The starting design is a 114-residue nanobody (VHH) modelled against an antitoxin Xre/MbcA/ParS-like toxin-binding domain-containing protein from Cytophagales. All structures and binding outcomes here are computed, not measured. Residues are numbered sequentially along each chain, without an antibody numbering scheme.

Target: MKTNQQLAPQLTGLRAKRPVQIKPNGLDARLNQLAQQLGVTLKELAPLLQLSESTLHRLRRQNALSGPTAERVELLQQAIQHGLRVYAGNEQALRDWLRYPLGELDGRTPLQTLTTIAGFTQVNDVLGRIEHGIFY

Starting nanobody: QVQLVETGGGLVQPGGSLRLSCTASGFPFSLFRMTWYRQAPGKQRELVAVISPTGDSTNYTDSVRGRFTISRDNTKNMVYLQMNSLKPEDTAVYYCNVYDGDSWGQGTQVTVSS

Here is the predicted structure of the unmutated complex.
């Protein structure tokens, strides 16, 4: 049985720092789970992370994320967990909602909206209103 | 096309009860917050109650809290409003809608009068 080799944890959040990956294929598992929860291919995941396909491919081979990309992955994961709370863990309901055009988003879908930096805030605000029943 | 059909209104004495029903179609009902609104003569339409997509979370305007209960049945695409301890100021046409929706049904008249 092969021992999991672990380098000293890399500090995140600063652009000058280089992350050091801990687990074999850890990034692939995270990205595949993200894609499955959103109902997208890895090709379609790239714009949600503000990446080209080639950059995503390179990061997967390196099994590591830089600071800005790691932050975007975390935000997207948080939006998914927020949506799963709204839909009581029903992943298919979340995928269906992500693809439905909303008036609150000027006719865009939540998935389309998540391709922009401002879009994370907009989608989470909609989910918060759904979750908490807030009046306007 | 969104369609909303409200039923169950009527004339009732103060202190009485009514149960309103709403049948919804033309959209994925179980994915959306549903609301009841009301409009009294000469007034703007106001929110009364809201219910989350799963039915686990509800909220009410202050004037009806503790007297009205919103519920839903996602298998039947229906929303309900149980109205207890009715007061003359509850007199209005009641409408259901998706939250922030712009398609409206005919509504159902509730009249509370001695």
């Amino acid at each position: 049985m092969k021992t999991n080799q672990q380098l000293a944890p890399q500090l995140t959040g600063l652009r000058a720092k280089r992350p050091v990956q801990i687990k074999p294929n850890g990034l692939d598992a995270r990205l595949n789970q993200l894609a499955q929860q959103l109902g997208v291919t890895l090709k379609e995941l790239a714009p949600l992370l503000q990446l080209s396909e080639s950059t995503l491919h390179r990061l997967r081979r390196q099994n590591a994320l830089s600071g800005p990309t790691a932050e975007r992955v975390e935000l997207l994961q948080q939006a998914i967990q927020h949506g799963l709370r709204v839909y009581a863990g029903n992943e298919q309901a979340l995928r269906d909602w992500l693809r439905y055009p909303l008036g609150e988003l000027d006719g865009r879908t939540p998935l389309q909206t998540l391709t922009t930096i401002a879009g994370f805030t907009q989608v989470n605000d909609v989910l918060g209103r759904i979750e908490h029943g807030i009046f306007y | 096309q969104v369609q909303l059909v409200e039923t169950g209104g009527g004339l009732v004495q103060p202190g009485g009860s009514l149960r309103l029903s709403c049948t919804a179609s033309g959209f994925p009902f179980s994915l959306f917050r549903m609301t009841w609104y009301r409009q009294a003569p000469g007034k703007q339409r106001e929110l009364v109650a809201v219910i989350s997509p799963t039915g686990d979370s509800t909220n009410y305007t202050d004037s009806v809290r503790g007297r009205f209960t919103i519920s839903r049945d996602n298998t039947k695409n229906m929303v309900y409003l149980q109205m207890n301890s009715l007061k003359p100021e509850d007199t209005a046409v009641y409408y259901c809608n998706v939250y922030d929706g712009d398609s409206w049904g005919q509504g159902t008249q509730v009249t509370v009068s001695s």

In CDR1, L31 nestles among the target's helical residues Y87, A93, D96 and W97, while P28 and F32 meet a target loop at Y100. The nanobody's R33 forms a salt bridge with target E104 and reaches R129 and I130. In CDR2, P53 rests on target Y87 and I130. The nanobody's L47, V50 and Y99 meet the target's tail, I134 to Y136.

Each mutant is built on and compared with the reference, the best design so far, which is initially this one.

## Mutant 1: L31W+T54Q

Predicted binding by L31W+T54Q trails that of the reference by a wide margin. L31 fits against four target residues in the reference, whereas T54 only grazes target V86 and Y87. The mutant has no reliable pose. Tryptophan may be too bulky for the leucine's site, but the two edits cannot be separated.

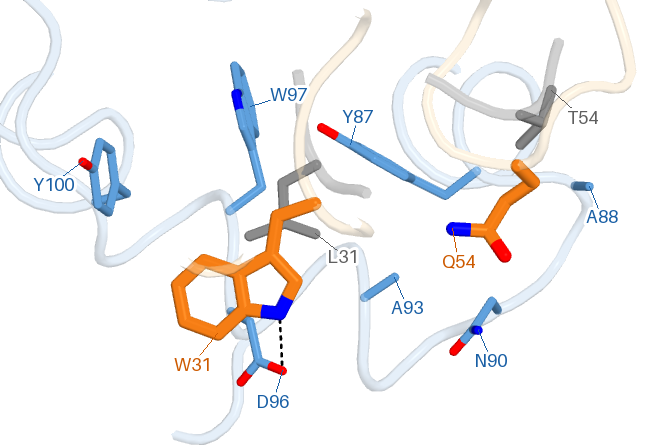
L31W+T54Q near target Y87, A93, D96 and W97, with old side chains gray, new ones orange and target residues blue. In every panel, a dashed line is a polar contact in that particular model; a bond that most other predictions lack is treated as absent in the text.

## Mutant 2: S30Y

Consider S30Y, which is predicted to improve binding greatly. The small CDR1 serine only brushes target Y87. Tyrosine lies against target A93 and D96 and hydrogen bonds to D96, so the gain plausibly comes from a ring that covers helix surface and carries a polar tip. S30Y becomes the reference.

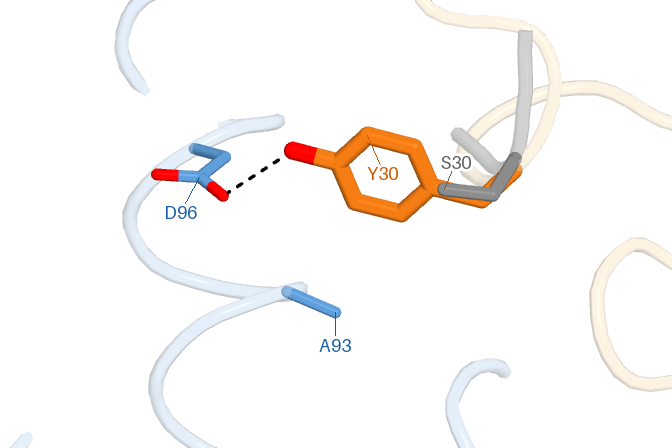
S30Y beside target A93 and D96.

## Mutant 3: P28N+Y99G

According to the prediction, P28N+Y99G binds worse than the reference. N28 keeps the proline's contact with target Y100 and adds a backbone hydrogen bond. In CDR3, glycine gives up the tyrosine's faint touch on target Y136. Both edits could loosen their loops, though either might be responsible. The reference stays.

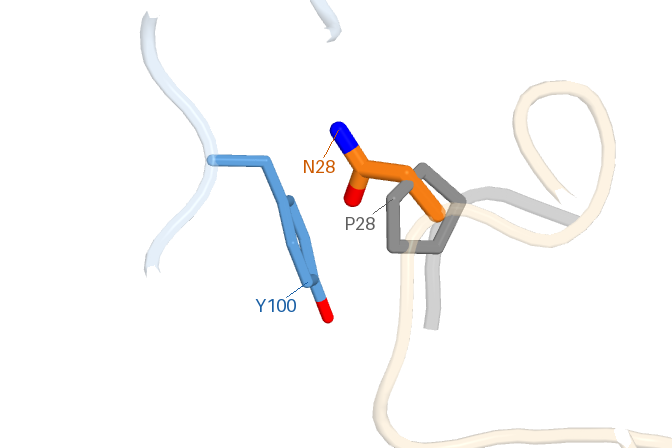
P28N beside target Y100.

## Mutant 4: L31F

Modelled binding by L31F falls far below that of the reference. Phenylalanine retains the backbone hydrogen bond to target Y87 but no longer packs against Y87 or A93, touching Y100 instead. The neighbouring nanobody residue, Y30, also loses its packing on target D96. A flat ring seems unable to settle where the branched leucine does.

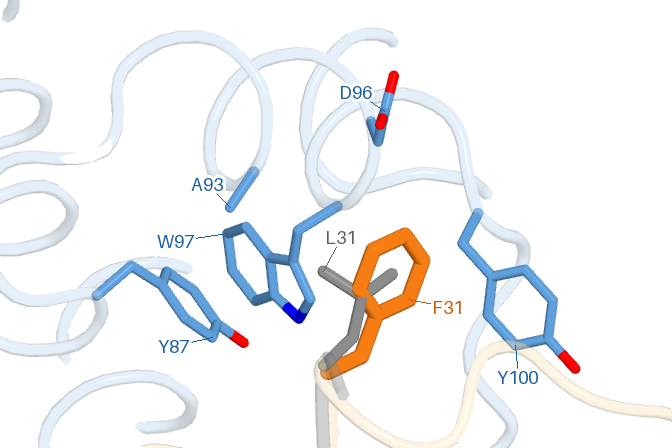
L31F among target Y87, A93, D96, W97 and Y100.

## Mutant 5: R33V

Consider R33V, which is expected to leave binding about the same. In the reference, this arginine hydrogen bonds to the backbone of target R129 and touches G133. Valine instead rests on target I130, perhaps trading a polar contact for a comparable hydrophobic one. R33 is retained.

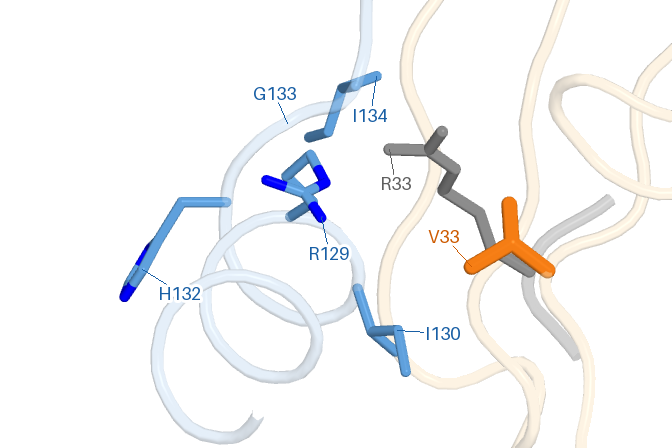
R33V near target R129, I130 and G133.

## Mutant 6: T54Y

The prediction has T54Y binding worse than the reference. This CDR2 threonine now sits against target Y87 and A88. Tyrosine keeps Y87, gives up A88 and hydrogen bonds to target N90. The contacts do not clearly explain the decline, but an added hydrogen bond evidently need not help.

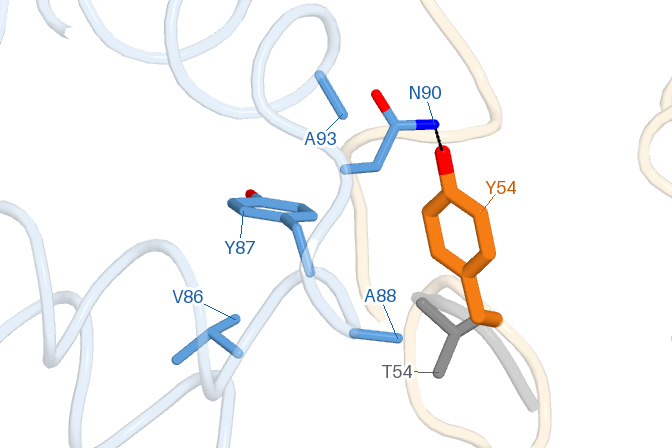
T54Y near target Y87, A88 and N90.

## Mutant 7: P53I

Computed binding by P53I lags behind that of the reference. Isoleucine touches the same target residues as proline, Y87 and I130, but the nanobody's Y30, V50 and T54 each lose a packing contact. Proline's compact, rigid ring may hold CDR2 in a shape that suits its neighbours.

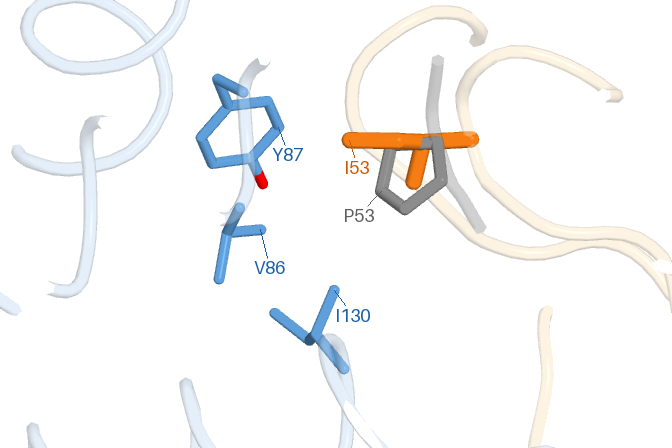
P53I beside target Y87 and I130.

## Mutant 8: V50D+N59M

Consider V50D+N59M, a pair of CDR2 edits predicted to improve binding. Valine's packing on target G133 gives way to an aspartate hydrogen bond with the backbone of I134. Methionine loses the asparagine's contact with target F135 and only skims H132. The nanobody's R33 also gains a hydrogen bond to the target's I130 backbone. Neither edit can be credited from this comparison alone, and both enter the reference.

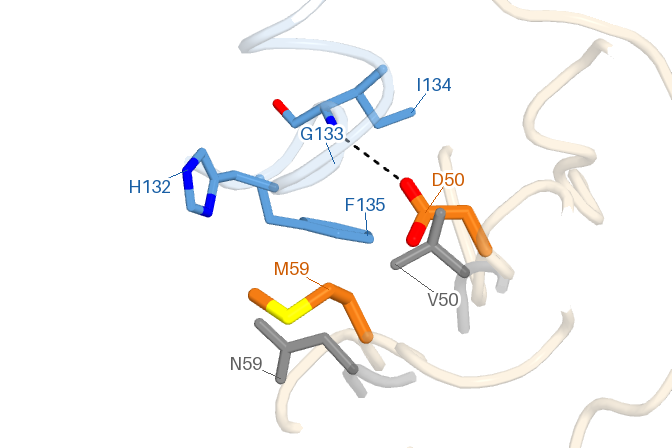
V50D+N59M along target H132, G133, I134 and F135.

## Mutant 9: F32R

According to the prediction, F32R binds worse than the reference. The CDR1 phenylalanine lies against target Y100 and L102, while arginine hardly reaches either. A flexible, charged side chain is probably a poor cover for this hydrophobic patch.

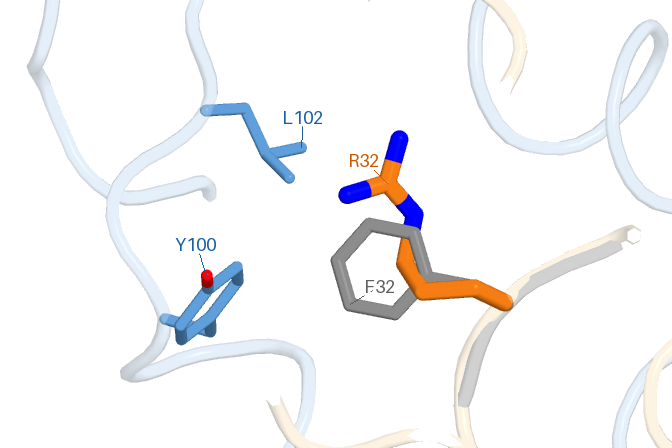
F32R beside target Y100 and L102.

## Mutant 10: R33E

Predicted binding by R33E is far weaker than that of the reference. Arginine here donates hydrogen bonds to the backbone of target I130 and E131. Glutamate loses both, although it forms a salt bridge with target R129. A negative charge may be unwelcome near backbone carbonyls and the nanobody's own D50.

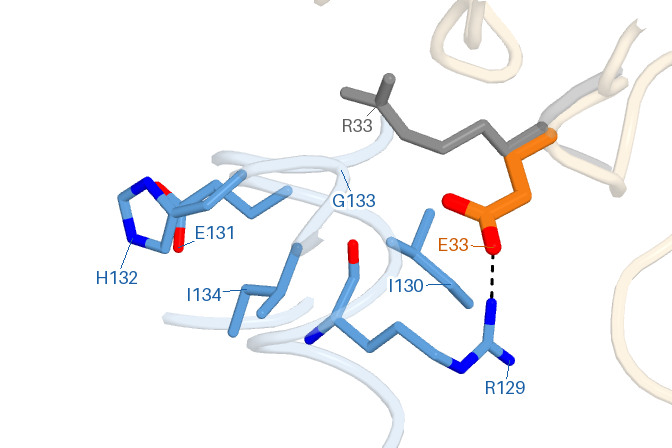
R33E near target R129, I130 and E131.

## Mutant 11: G26L+F32L

Consider G26L+F32L, which is predicted to weaken binding sharply. Position 26 in CDR1 goes from a marginal touch on target Y100 to no stable contact. L32 still meets target Y100 but loses L102. The smaller hydrophobic footprint could be the cause, as could the loss of glycine's backbone freedom.

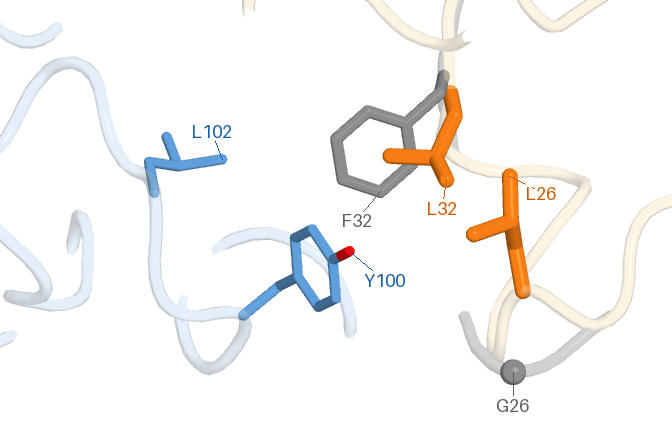
G26L+F32L near target Y100 and L102.

## Mutant 12: F32M+R33H

In the model, F32M+R33H binds much worse than the reference. Methionine, like leucine, holds target Y100 but misses L102. Histidine keeps the hydrogen bond to the target's I130 backbone while losing E131 and G133. Both positions shed contacts, so the blame cannot be assigned.

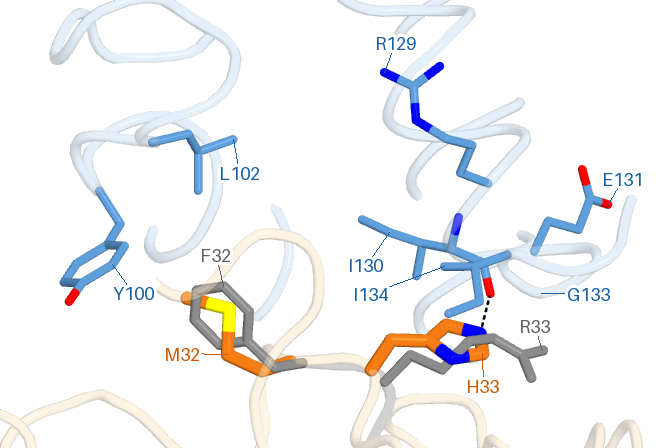
F32M+R33H near target Y100, L102, I130 and E131.

## Mutant 13: M59N

Predicted binding by M59N surpasses that of the reference. Where methionine only skims target H132, the restored asparagine hydrogen bonds to its backbone and rests against F135. A short amide appears better suited to this exposed backbone.

M59N becomes the reference. It differs from the S30Y design only by V50D, so the earlier gain can now be credited to the aspartate.

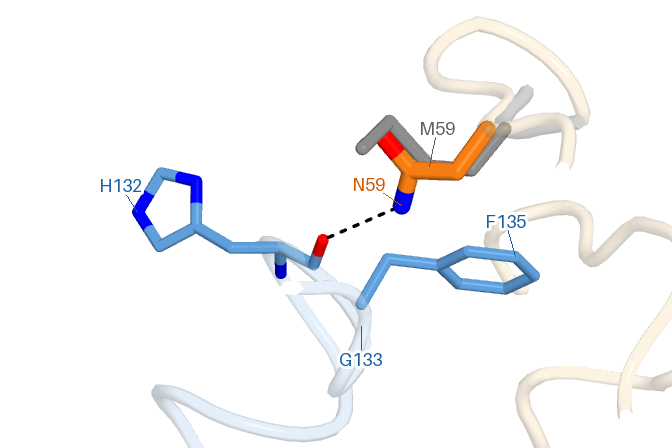
M59N beside target H132 and F135.

## Mutant 14: L31Y

Consider L31Y, which is expected to worsen binding greatly. Like phenylalanine, tyrosine trades packing on target Y87 and A93 for Y100. The nanobody's Y30 loses both its packing and its hydrogen bond with target D96. An aromatic ring at position 31 again seems to disturb two positions at once.

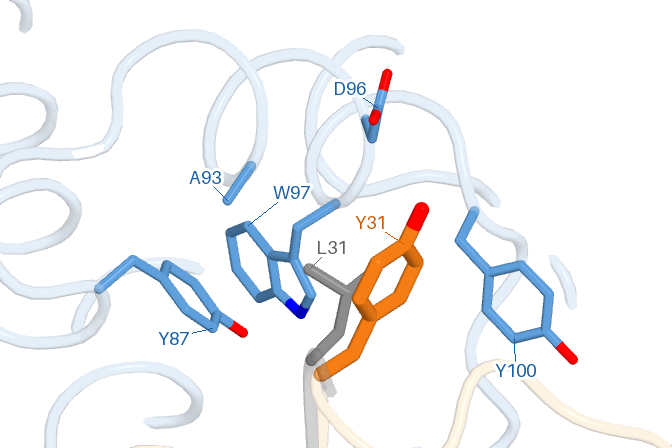
L31Y among target Y87, A93, D96, W97 and Y100.

## Mutant 15: R33I

According to the prediction, R33I binds worse than the reference. Isoleucine touches only target I130, giving up two backbone hydrogen bonds and packing on H132 and G133. The similar valine was neutral, but it was tried before V50D, when arginine made fewer contacts. Arginine may have become more valuable as its surroundings changed.

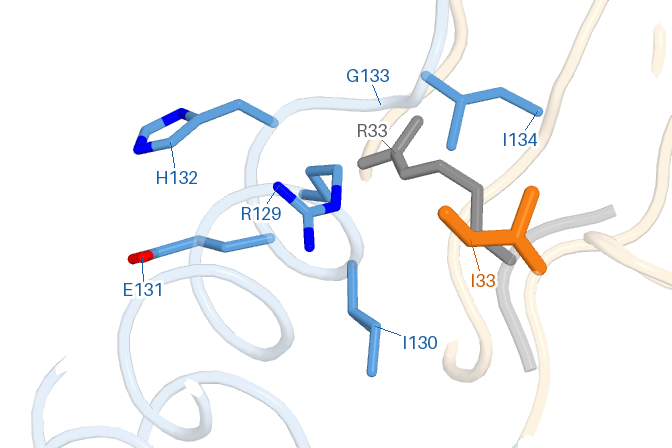
R33I near target I130, E131, H132 and G133.

## Mutant 16: S57A

Computed binding by S57A resembles that of the reference. Serine and alanine at this CDR2 position both make only glancing contact with target E131, so the hydroxyl probably contributes little. S57 is retained.

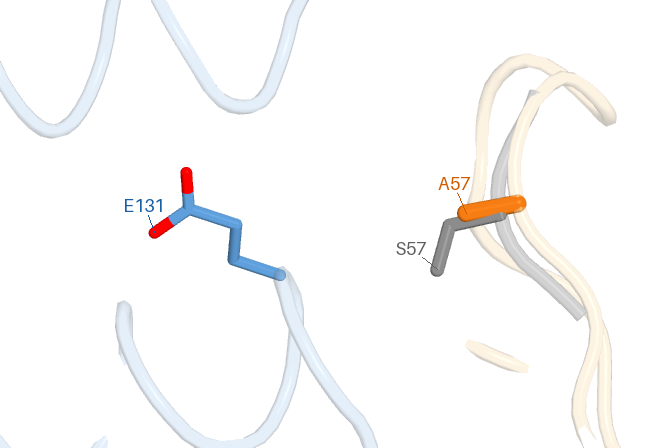
S57A beside target E131.

## Mutant 17: F32I+R33N

Consider F32I+R33N, which is predicted to reduce binding severely. It replaces both the ring covering target Y100 and L102 and the arginine spanning I130 to G133. No dependable pose emerges, so there are no new contacts to interpret and neither edit can be singled out.

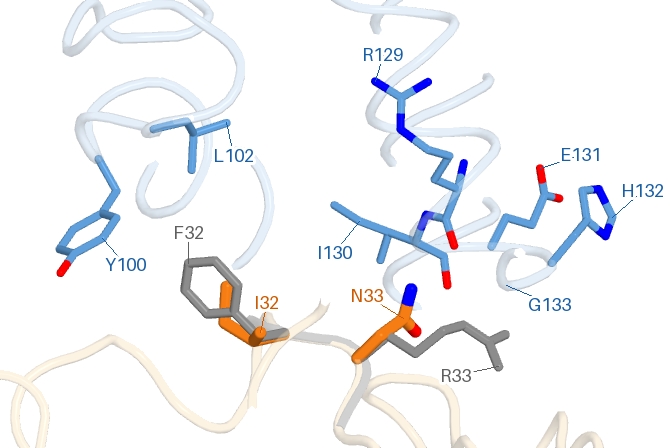
F32I+R33N laid onto the reference's pose, near target Y100, L102 and I130 to G133.

## The resulting design

The best design overall is mutant 13, which differs from the start by S30Y+V50D. It is predicted to bind far better than the starting nanobody, with a confidently modelled interface.

Final nanobody: QVQLVETGGGLVQPGGSLRLSCTASGFPFYLFRMTWYRQAPGKQRELVADISPTGDSTNYTDSVRGRFTISRDNTKNMVYLQMNSLKPEDTAVYYCNVYDGDSWGQGTQVTVSS

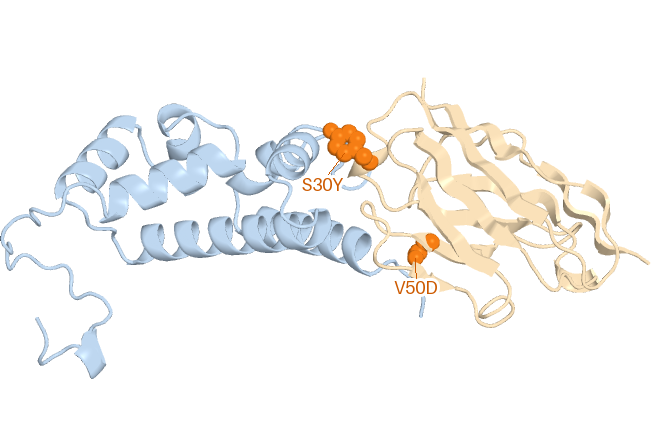
The final complex, with the target pale blue, the nanobody pale orange and side chains that differ from the start as orange spheres.

Against this target, the predictions favor an interface carried by nanobody positions 30 to 33. Position 30 benefits from a tyrosine that covers target A93 and hydrogen bonds to D96. Position 31 suits a branched leucine among target Y87, A93, D96 and W97. Phenylalanine at 32 spans target Y100 and L102, and every mutant replacing it fares worse, though most carry a second edit.

Along target I130 to F135, the predictions favor polar side chains that can reach the backbone: arginine at 33, asparagine at 59 and aspartate at 50. The aspartate's hydrogen bond appears in only some models, and in the final one it simply rests on target F135. Near target Y87, the compact proline at 53 and threonine at 54 are preferred to the larger residues tried.

The predictions argue against aromatic rings at 31, arginine at 32, a negative charge at 33 and methionine at 59. They also discourage accepting a new hydrogen bond or salt bridge without checking which existing contacts it displaces.